User: The target is the damage-inducible protein DinB from Paenibacillus.

Target sequence: MKSLFQYNWQIRDEWFQRLELLPITELLKERNSGVGSIIKTMFHIIDVEYSWIRALQNKADLTFDINDYKNINSLKVLSDELRIEVKEYIDNWSRIRQKSQGGRKHHVTPH

Starting minibinder: MFRRFFRKRGGRNPKEIAQELLYLLAELIDEVLSADGVPDHALRELAERYEEFLEFILKLFEEEDEED

Predicted structure:
Amino acid sequence: MKSLFQYNWQIRDEWFQRLELLPITELLKERNSGVGSIIKTMFHIIDVEYSWIRALQNKADLTFDINDYKNINSLKVLSDELRIEVKEYIDNWSRIRQKSQGGRKHHVTPH
Amino acid sequence: MFRRFFRKRGGRNPKEIAQELLYLLAELIDEVLSADGVPDHALRELAERYEEFLEFILKLFEEEDEED
């Protein structure tokens, strides 16, 4: 699990580097297919990954205003901030599933 | 479709999340290939690497479904 997400983030960083080379007008251009634009699609990728990890931790979903993220750099900043929490959870994946903290009852459902 | 599934309540299971990520990747690749810019060789390489990663995630989270 953890090495998969490390590879995912390496690829995402390479996508940011390449997409930043495109004209901003192409990044924002509304298109007939997909989720509307390259910027919007990248935003949704980041948002969906984070929402999934929040749900696995039994935490409330957080929403972000897509209108605040109109360039690749702002998306990279968002991704880097959210990655901290995602990485912590993924790094502890085996430990969380095997034992709980505090000596509570468990060995129950893996939901 | 996937907005309804994830943005309201969070993900259900890892397989469904991986399928949504594959969908979003396909849309990203299509949008990027339609844009003006540098030659698409580097972008195709990145798309192939990302597809390999997402396929591996999907296989890792694939549970015992109906057998073929």
């Amino acid at each position: 699990m953890k090495s998969l997400f490390q590879y995912n983030w390496q690829i995402r960083d390479e996508w940011f580097q390449r997409l930043e080379l495109l004209p901003i007008t192409e990044l924002l251009k509304e298109r007939n297919s997909g989720v509307g634009s390259i910027i919007k699609t990248m935003f949704h990728i980041i948002d969906v990954e984070y929402s999934w990890i929040r749900a696995l931790q039994n935490k409330a979903d957080l929403t972000f205003d897509i209108n605040d993220y109109k360039n690749i750099n702002s998306l990279k900043v968002l991704s880097d901030e959210l990655r901290i929490e995602v990485k912590e959870y993924i790094d502890n994946w085996s430990r969380i599933r095997q034992k709980s903290q505090g000596g509570r009852k468990h060995h129950v459902t893996p939901h | 479709m996937f907005r309804r599934f994830f943005r309201k309540r969070g993900g259900r299971n890892p397989k469904e999340i991986a399928q949504e990520l594959l969908y979003l990747l396909a849309e990203l690749i299509d949008e990027v290939l339609s844009a003006d810019g540098v030659p698409d060789h580097a972008l195709r390489e990145l798309a192939e690497r990302y597809e390999e990663f997402l396929e591996f995630i999907l296989k890792l989270f694939e549970e015992e479904d109906e057998e073929d």

Every structure and binding effect discussed here is computed, not measured.

What does Glu31→Leu + Ala35→Leu + Asp36→Tyr + Arg49→Tyr do to the binder?

Expert: Binder Glu31 touches target Arg31, Ser37 and Ile38 and hydrogen-bonds to Thr41. Binder Ala35 and Asp36 lie by target Glu26, while Arg49 meets target Ile11 and forms a salt bridge with Glu14. The mutant underperforms in silico, so the starting design remains the baseline. It cannot be placed reliably, though trading charged groups for bulky, neutral ones may suit these partly polar surroundings poorly.

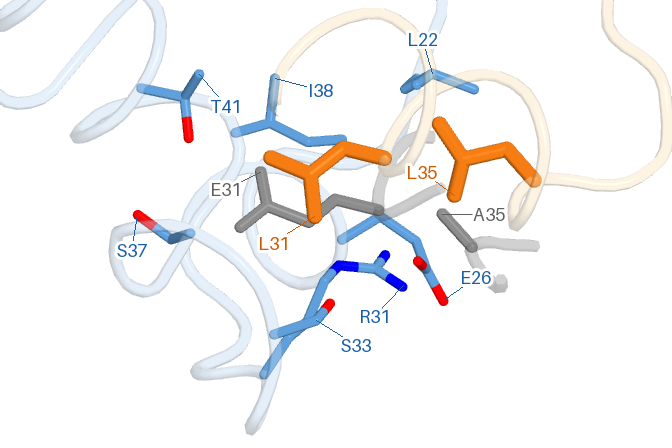
Glu31→Leu + Ala35→Leu, with old side chains gray, new ones orange, and target residues including Glu26, Arg31 and Thr41 blue. Throughout, dashed lines are the polar contacts of just the one model drawn; the discussion ignores those that don't recur across predictions.

User: What about Ile17→Ala?

Expert: Ile17, in the binder's first helix, rests against target Trp52. In silico this mutant outperforms the start and becomes the baseline. Alanine still reaches Trp52, so a methyl group may simply fit better beside that large ring.

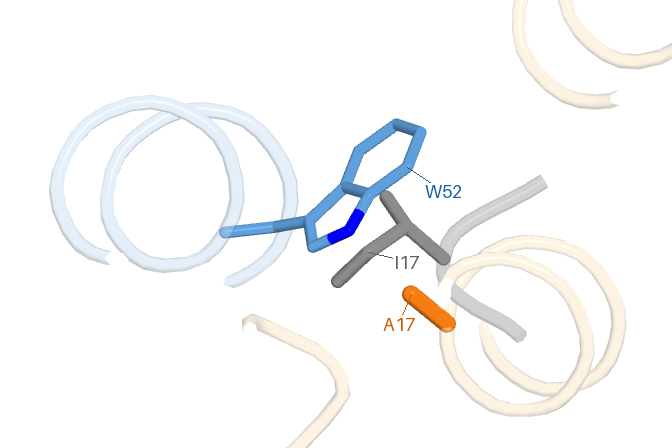
Ile17→Ala beside target Trp52.

User: And Leu21→His + Ala35→Ile + Leu46→Ala + Glu64→Gly?

Expert: Leu21 contacts target Ile45, Val48 and Glu49; Ala35 meets target Leu22 and Glu26; Leu46 covers target Glu14 and Trp15. Binder Glu64 has no stable partner. The mutant underperforms by a wide computed margin and is dropped. No dependable arrangement emerges, but losing leucines from the interface plausibly weakens hydrophobic packing.

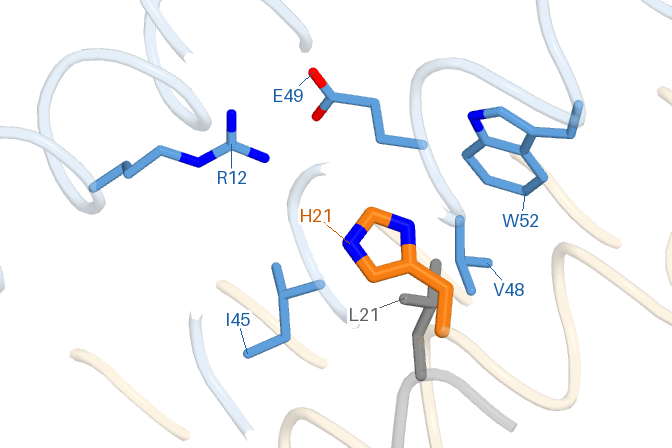
Leu21→His near target Ile45, Val48 and Glu49.

User: How does Arg9→Tyr fare?

Expert: Arg9, in the binder's opening loop, hydrogen-bonds to target Ser51 and pairs with the charge of Asp61. The replacement underperforms in silico and is not kept. Its placement is uncertain, but neutral tyrosine cannot form that salt bridge, which may explain the loss.

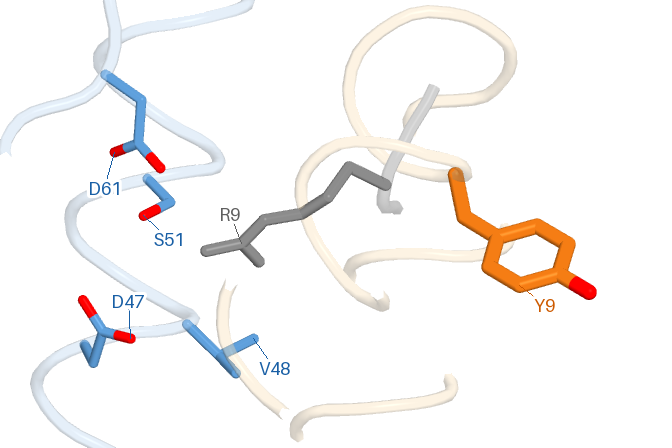
Arg9→Tyr with target Asp47, Val48, Ser51 and Asp61.

User: What happens with Ala18→Met + Leu24→Pro + Leu43→Thr + Tyr50→Thr?

Expert: In the baseline, binder Ala18 and Leu43 make no lasting contact. Leu24 touches target His44, Ile45 and Val48, and Tyr50, in the second helix, meets target Ile45 and hydrogen-bonds to Glu49. The mutant greatly outperforms in silico and becomes the new baseline.

The binder shifts on the target. Met18 reaches target Leu4, Phe5 and Asn8, and Pro24 sits against target His44 and Ile45. Thr43 hydrogen-bonds to target Arg18, while Thr50 touches target Ile11 and hydrogen-bonds to Trp15. The unchanged Pro14 gains target Met1 and Phe5, although binder Leu21 and Leu28 give up some packing. The new hydrophobic contacts probably outweigh those losses, but no single replacement can take the credit.

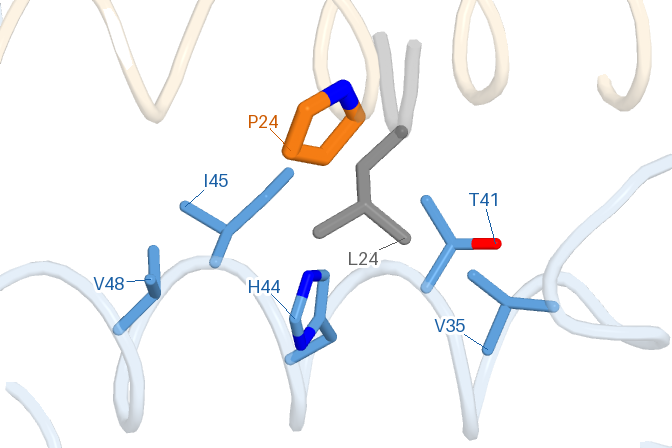
Leu24→Pro near target His44, Ile45 and Val48.

User: What about Arg7→Ala + Ile29→Ala + Leu46→Glu + Phe53→Ala?

Expert: Arg7 leans on target Trp52, Ile29 on target Trp15, Leu46 on target Glu14 and Trp15, and Phe53 on target Leu4, Tyr7 and Asn8. This combination underperforms severely in silico and is discarded. Ala7 loses its partner, Ala29 still touches Trp15, and Ala53 keeps only Tyr7. Glu46 brings a negative charge close to target Glu14, so repulsion and thinner packing probably both contribute.

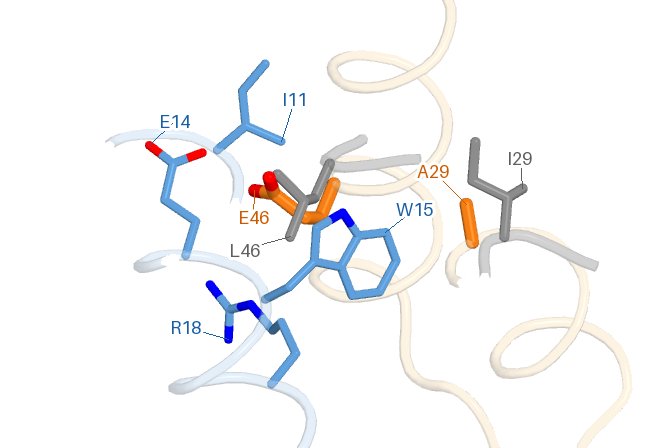
Leu46→Glu + Ile29→Ala with target Ile11, Glu14, Trp15 and Arg18.

User: And Pro14→Val + Glu27→Gln + Leu28→Ile + Phe53→Tyr?

Expert: Pro14 begins the first helix, nestled among target Met1, Phe5, Leu56, Tyr89, Ile90 and Trp93. Glu27 touches target Thr41 and hydrogen-bonds to the Val35 backbone; Leu28 meets target Trp15 and Met42; Phe53 lies along target Leu4, Tyr7 and Asn8. The baseline stays, as the mutant underperforms in silico. Val14 retains only part of the pocket and Gln27 loses the hydrogen bond. Those losses may outweigh Ile28's wider contacts and a new hydrogen bond from Tyr53 to the backbone of target Leu4.

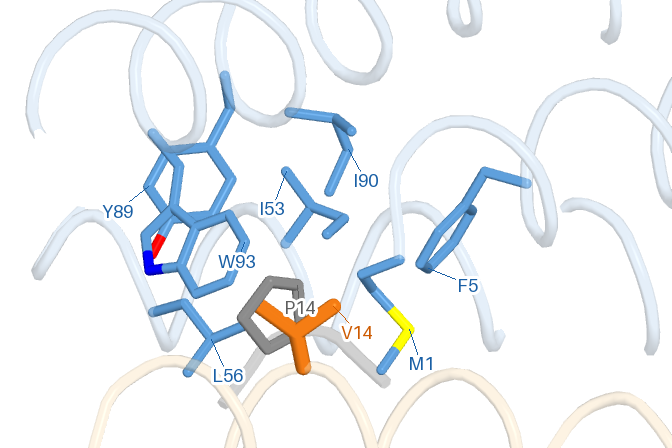
Pro14→Val amid target Met1, Phe5, Leu56, Ile90 and Trp93.

User: What does Glu20→Asp do?

Expert: Glu20, in the first helix, lies against target Val48 and Trp52. The computed outcome is about the same, so glutamate stays. The shorter aspartate leaves Val48 but hydrogen-bonds to Trp52, while binder Leu21 picks up Val48, apparently an even trade.

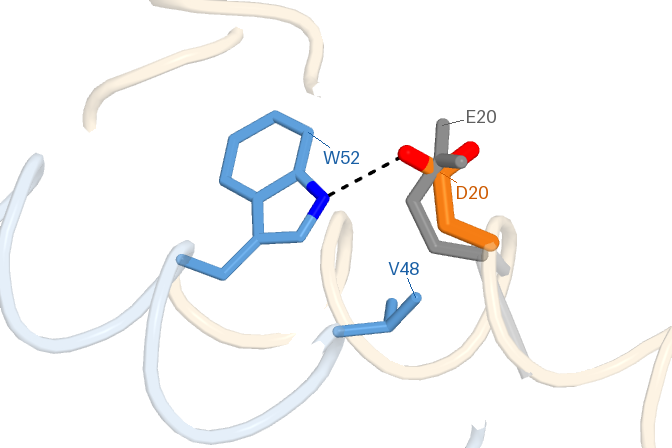
Glu20→Asp beside target Val48 and Trp52.

User: How about Pro14→Leu + Glu27→Asp + Glu31→Asp + Asp36→Ser?

Expert: Pro14 fills its hydrophobic pocket, Glu27 and Glu31 hydrogen-bond to target Val35 and Thr41 respectively, and Asp36, between the binder's helices, has a backbone hydrogen bond with target Glu26 despite their like charges. In silico the mutant underperforms and is set aside. Leu14 misses target Phe5 and Tyr89, Asp27 loses its hydrogen bond, Asp31 bonds to target Arg31 and Ser33 instead, and Ser36 only grazes Glu26. A poorer pocket fit is one possible cause among several.

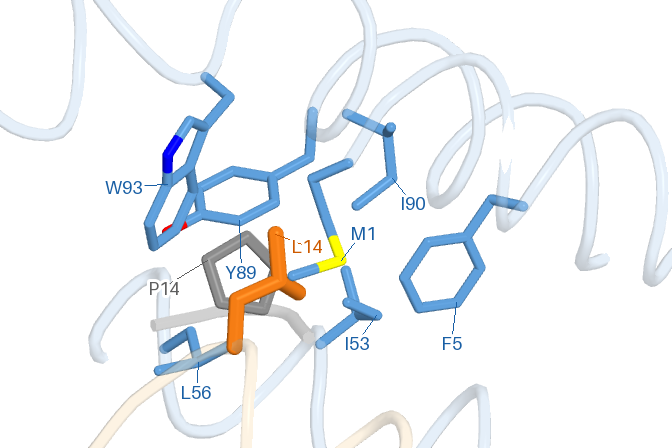
Pro14→Leu with target Met1, Phe5, Leu56, Tyr89 and Trp93.

User: What comes of Phe2→Asn + Asp40→Ser + Glu51→Arg?

Expert: Binder Phe2 and Glu51 have no regular target partners, while Asp40, in the connecting loop, forms a salt bridge with target Arg18. The mutant outperforms in silico and is carried forward as the baseline. Asn2 and Arg51 stay off the interface, and Ser40 hardly reaches Arg18, which gains a contact with binder Ala42 but loses its hydrogen bond to binder Thr43. These contacts do not explain the gain.

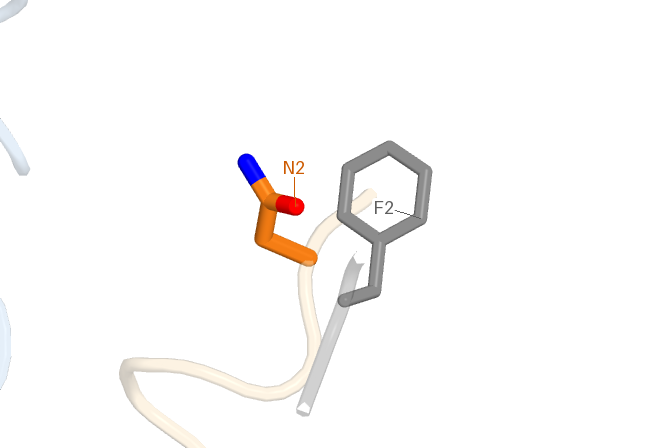
Phe2→Asn, with no target residue near enough to draw.

User: And Pro14→Gly alone?

Expert: Pro14 still occupies the pocket around target Phe5 and Trp93. Glycine underperforms in silico, so proline stays. Gly14 holds no lasting contact, the binder shifts, and its neighbors Asn13, Lys15 and Glu16 let go of target Trp93, Met1 and Trp52 respectively. The proline ring likely supplies both a hydrophobic plug and a rigid start to the helix.

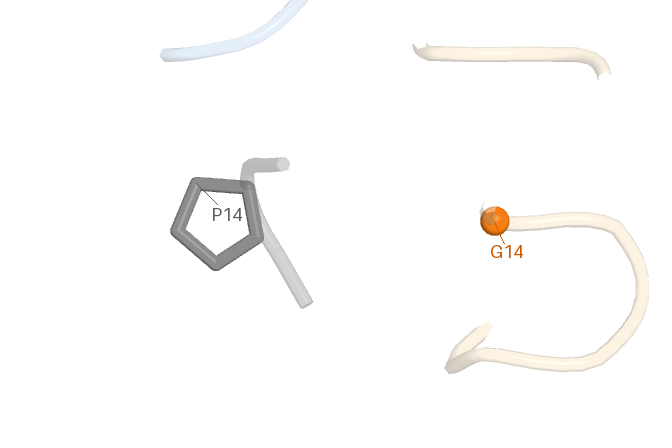
Pro14→Gly, with the old binder overlaid on the new pose and no target residue in drawing range.

User: What about Lys8→Pro?

Expert: Lys8 sits in the binder's opening loop without a consistent partner. The mutant comes out roughly level in silico and is not adopted. Pro8 touches target Trp52 and binder Val32 gains target Ile38, but these additions seem to count for little.

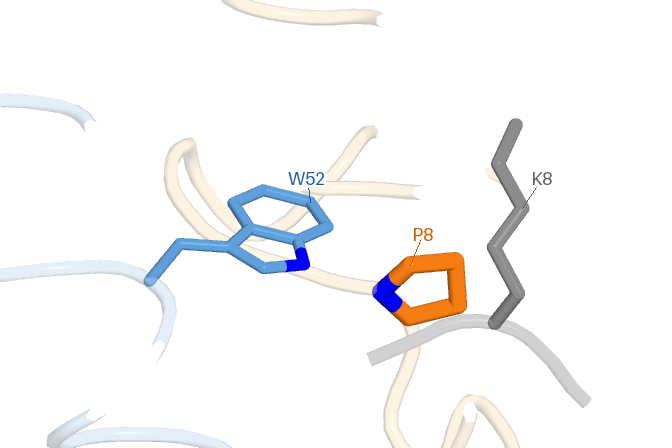
Lys8→Pro beside target Trp52.

User: How does Arg4→Lys + Val32→Phe + Leu46→Phe + Leu60→Tyr fare?

Expert: Arg4 hydrogen-bonds to target Ser51, Val32 and Leu46 both contact target Trp15, with Leu46 also meeting target Glu14, and Leu60 brushes target Leu4. The mutant underperforms heavily in silico, leaving the baseline unchanged. It has no trustworthy bound model, so one can only suspect that the added rings crowd Trp15.

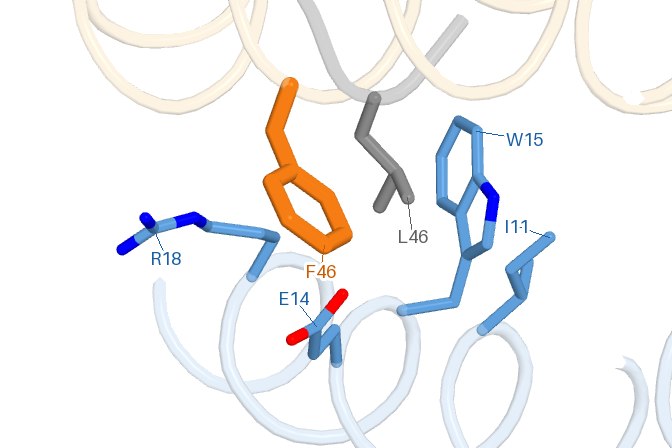
Leu46→Phe near target Ile11, Glu14, Trp15 and Arg18.

User: And Arg4→Tyr + Pro14→Leu + Glu31→Leu?

Expert: Arg4 bonds to target Ser51, Pro14 sits in its pocket, and Glu31 touches target Arg31 and Ile38 while bonding to Thr41. This one underperforms in silico and is dropped. Tyr4 loses contact, and Leu31 exchanges the Thr41 bond for a backbone bond with target Arg31. Leu14 reaches all of proline's partners this time, yet binder Asn13 loses target Trp93 and Met18 loses target Asn8. Proline's shape may matter beyond the contacts it makes, though the other replacements could be responsible.

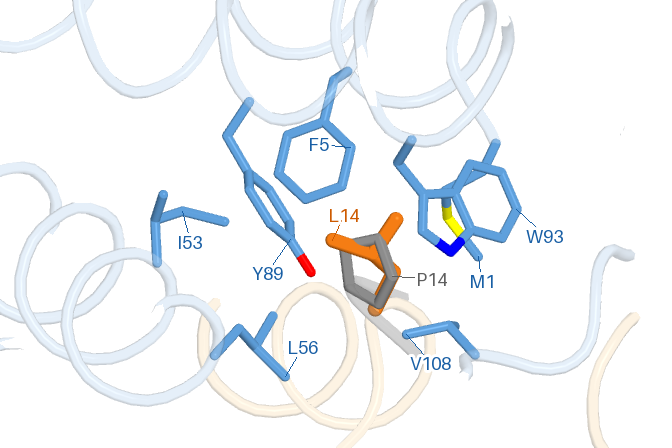
Pro14→Leu among target Met1, Phe5, Leu56, Tyr89 and Trp93.

User: What does Thr43→Phe + Arg49→Val + Thr50→Ala do?

Expert: Thr43 skims target Trp15 and Arg18, Arg49 forms a salt bridge with target Glu14, and Thr50 touches target Ile11 and hydrogen-bonds to Trp15. In silico the mutant underperforms by far and is rejected. Where it would sit is unclear, but valine and alanine side chains cannot make those polar bonds, which probably contributes.

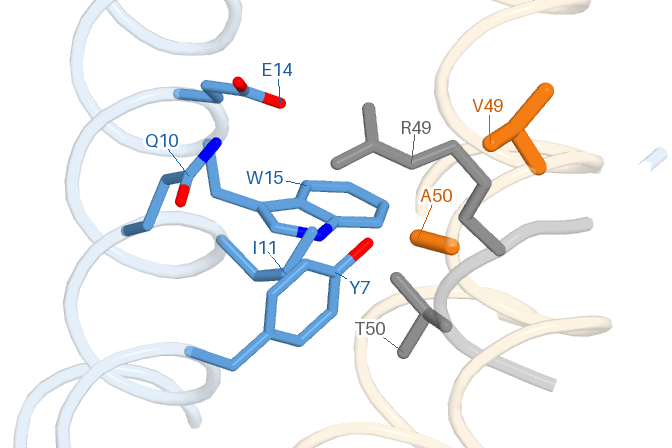
Arg49→Val + Thr50→Ala near target Ile11, Glu14 and Trp15.

User: What about Glu31→Asp by itself?

Expert: Binder Glu31 lies against target Arg31 and Ile38 and hydrogen-bonds to Thr41. The prediction is essentially unchanged, and the baseline keeps glutamate. Asp31 preserves the packing and hydrogen-bonds to target Ser33, with a backbone bond to target Arg31, so the Thr41 bond appears replaceable.

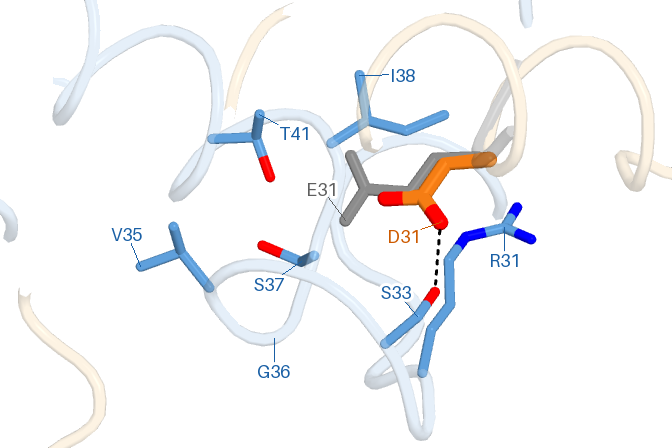
Glu31→Asp with target Arg31, Ser33, Ile38 and Thr41.

User: Which design is best overall, and what does this target want from a binder?

Expert: The best carries Phe2→Asn + Ile17→Ala + Ala18→Met + Leu24→Pro + Asp40→Ser + Leu43→Thr + Tyr50→Thr + Glu51→Arg. It far outperforms the start in silico, with a confidently modelled interface.

Its sequence: MNRRFFRKRGGRNPKEAMQELLYPLAELIDEVLSADGVPSHATRELAERTREFLEFILKLFEEEDEED

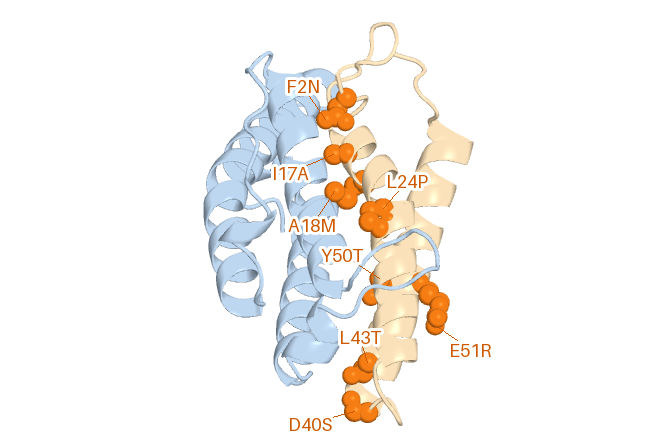
The whole final complex, with the target pale blue, the binder pale orange and side chains that differ from the start as orange spheres.

The predictions favor a pair of helices presenting a largely hydrophobic face. On the first, they prefer proline at position 14, in the pocket around target Phe5 and Trp93, and a small alanine at 17 against target Trp52; single replacements support both. Met18 against target Leu4 and Phe5, and Pro24 against target His44 and Ile45, are supported only as part of a group.

Target Trp15 is surrounded by the binder's aliphatic Leu28, Ile29, Val32, Leu46 and Ala47, with a hydrogen bond from binder Thr50. Farther along, Phe53 lays its ring over target Leu4, Tyr7 and Ile11, and Arg49 offers a positive charge to target Glu14. Binder positions 20 and 31 accept either glutamate or aspartate.

The predictions disfavor glycine at binder position 14. With less certainty, because the replacements come in combinations, they also disfavor valine or leucine there, leucine at 31, an acid facing target Glu14, added aromatic bulk around target Trp15, and trimming binder Leu46, Arg49, Thr50 or Phe53.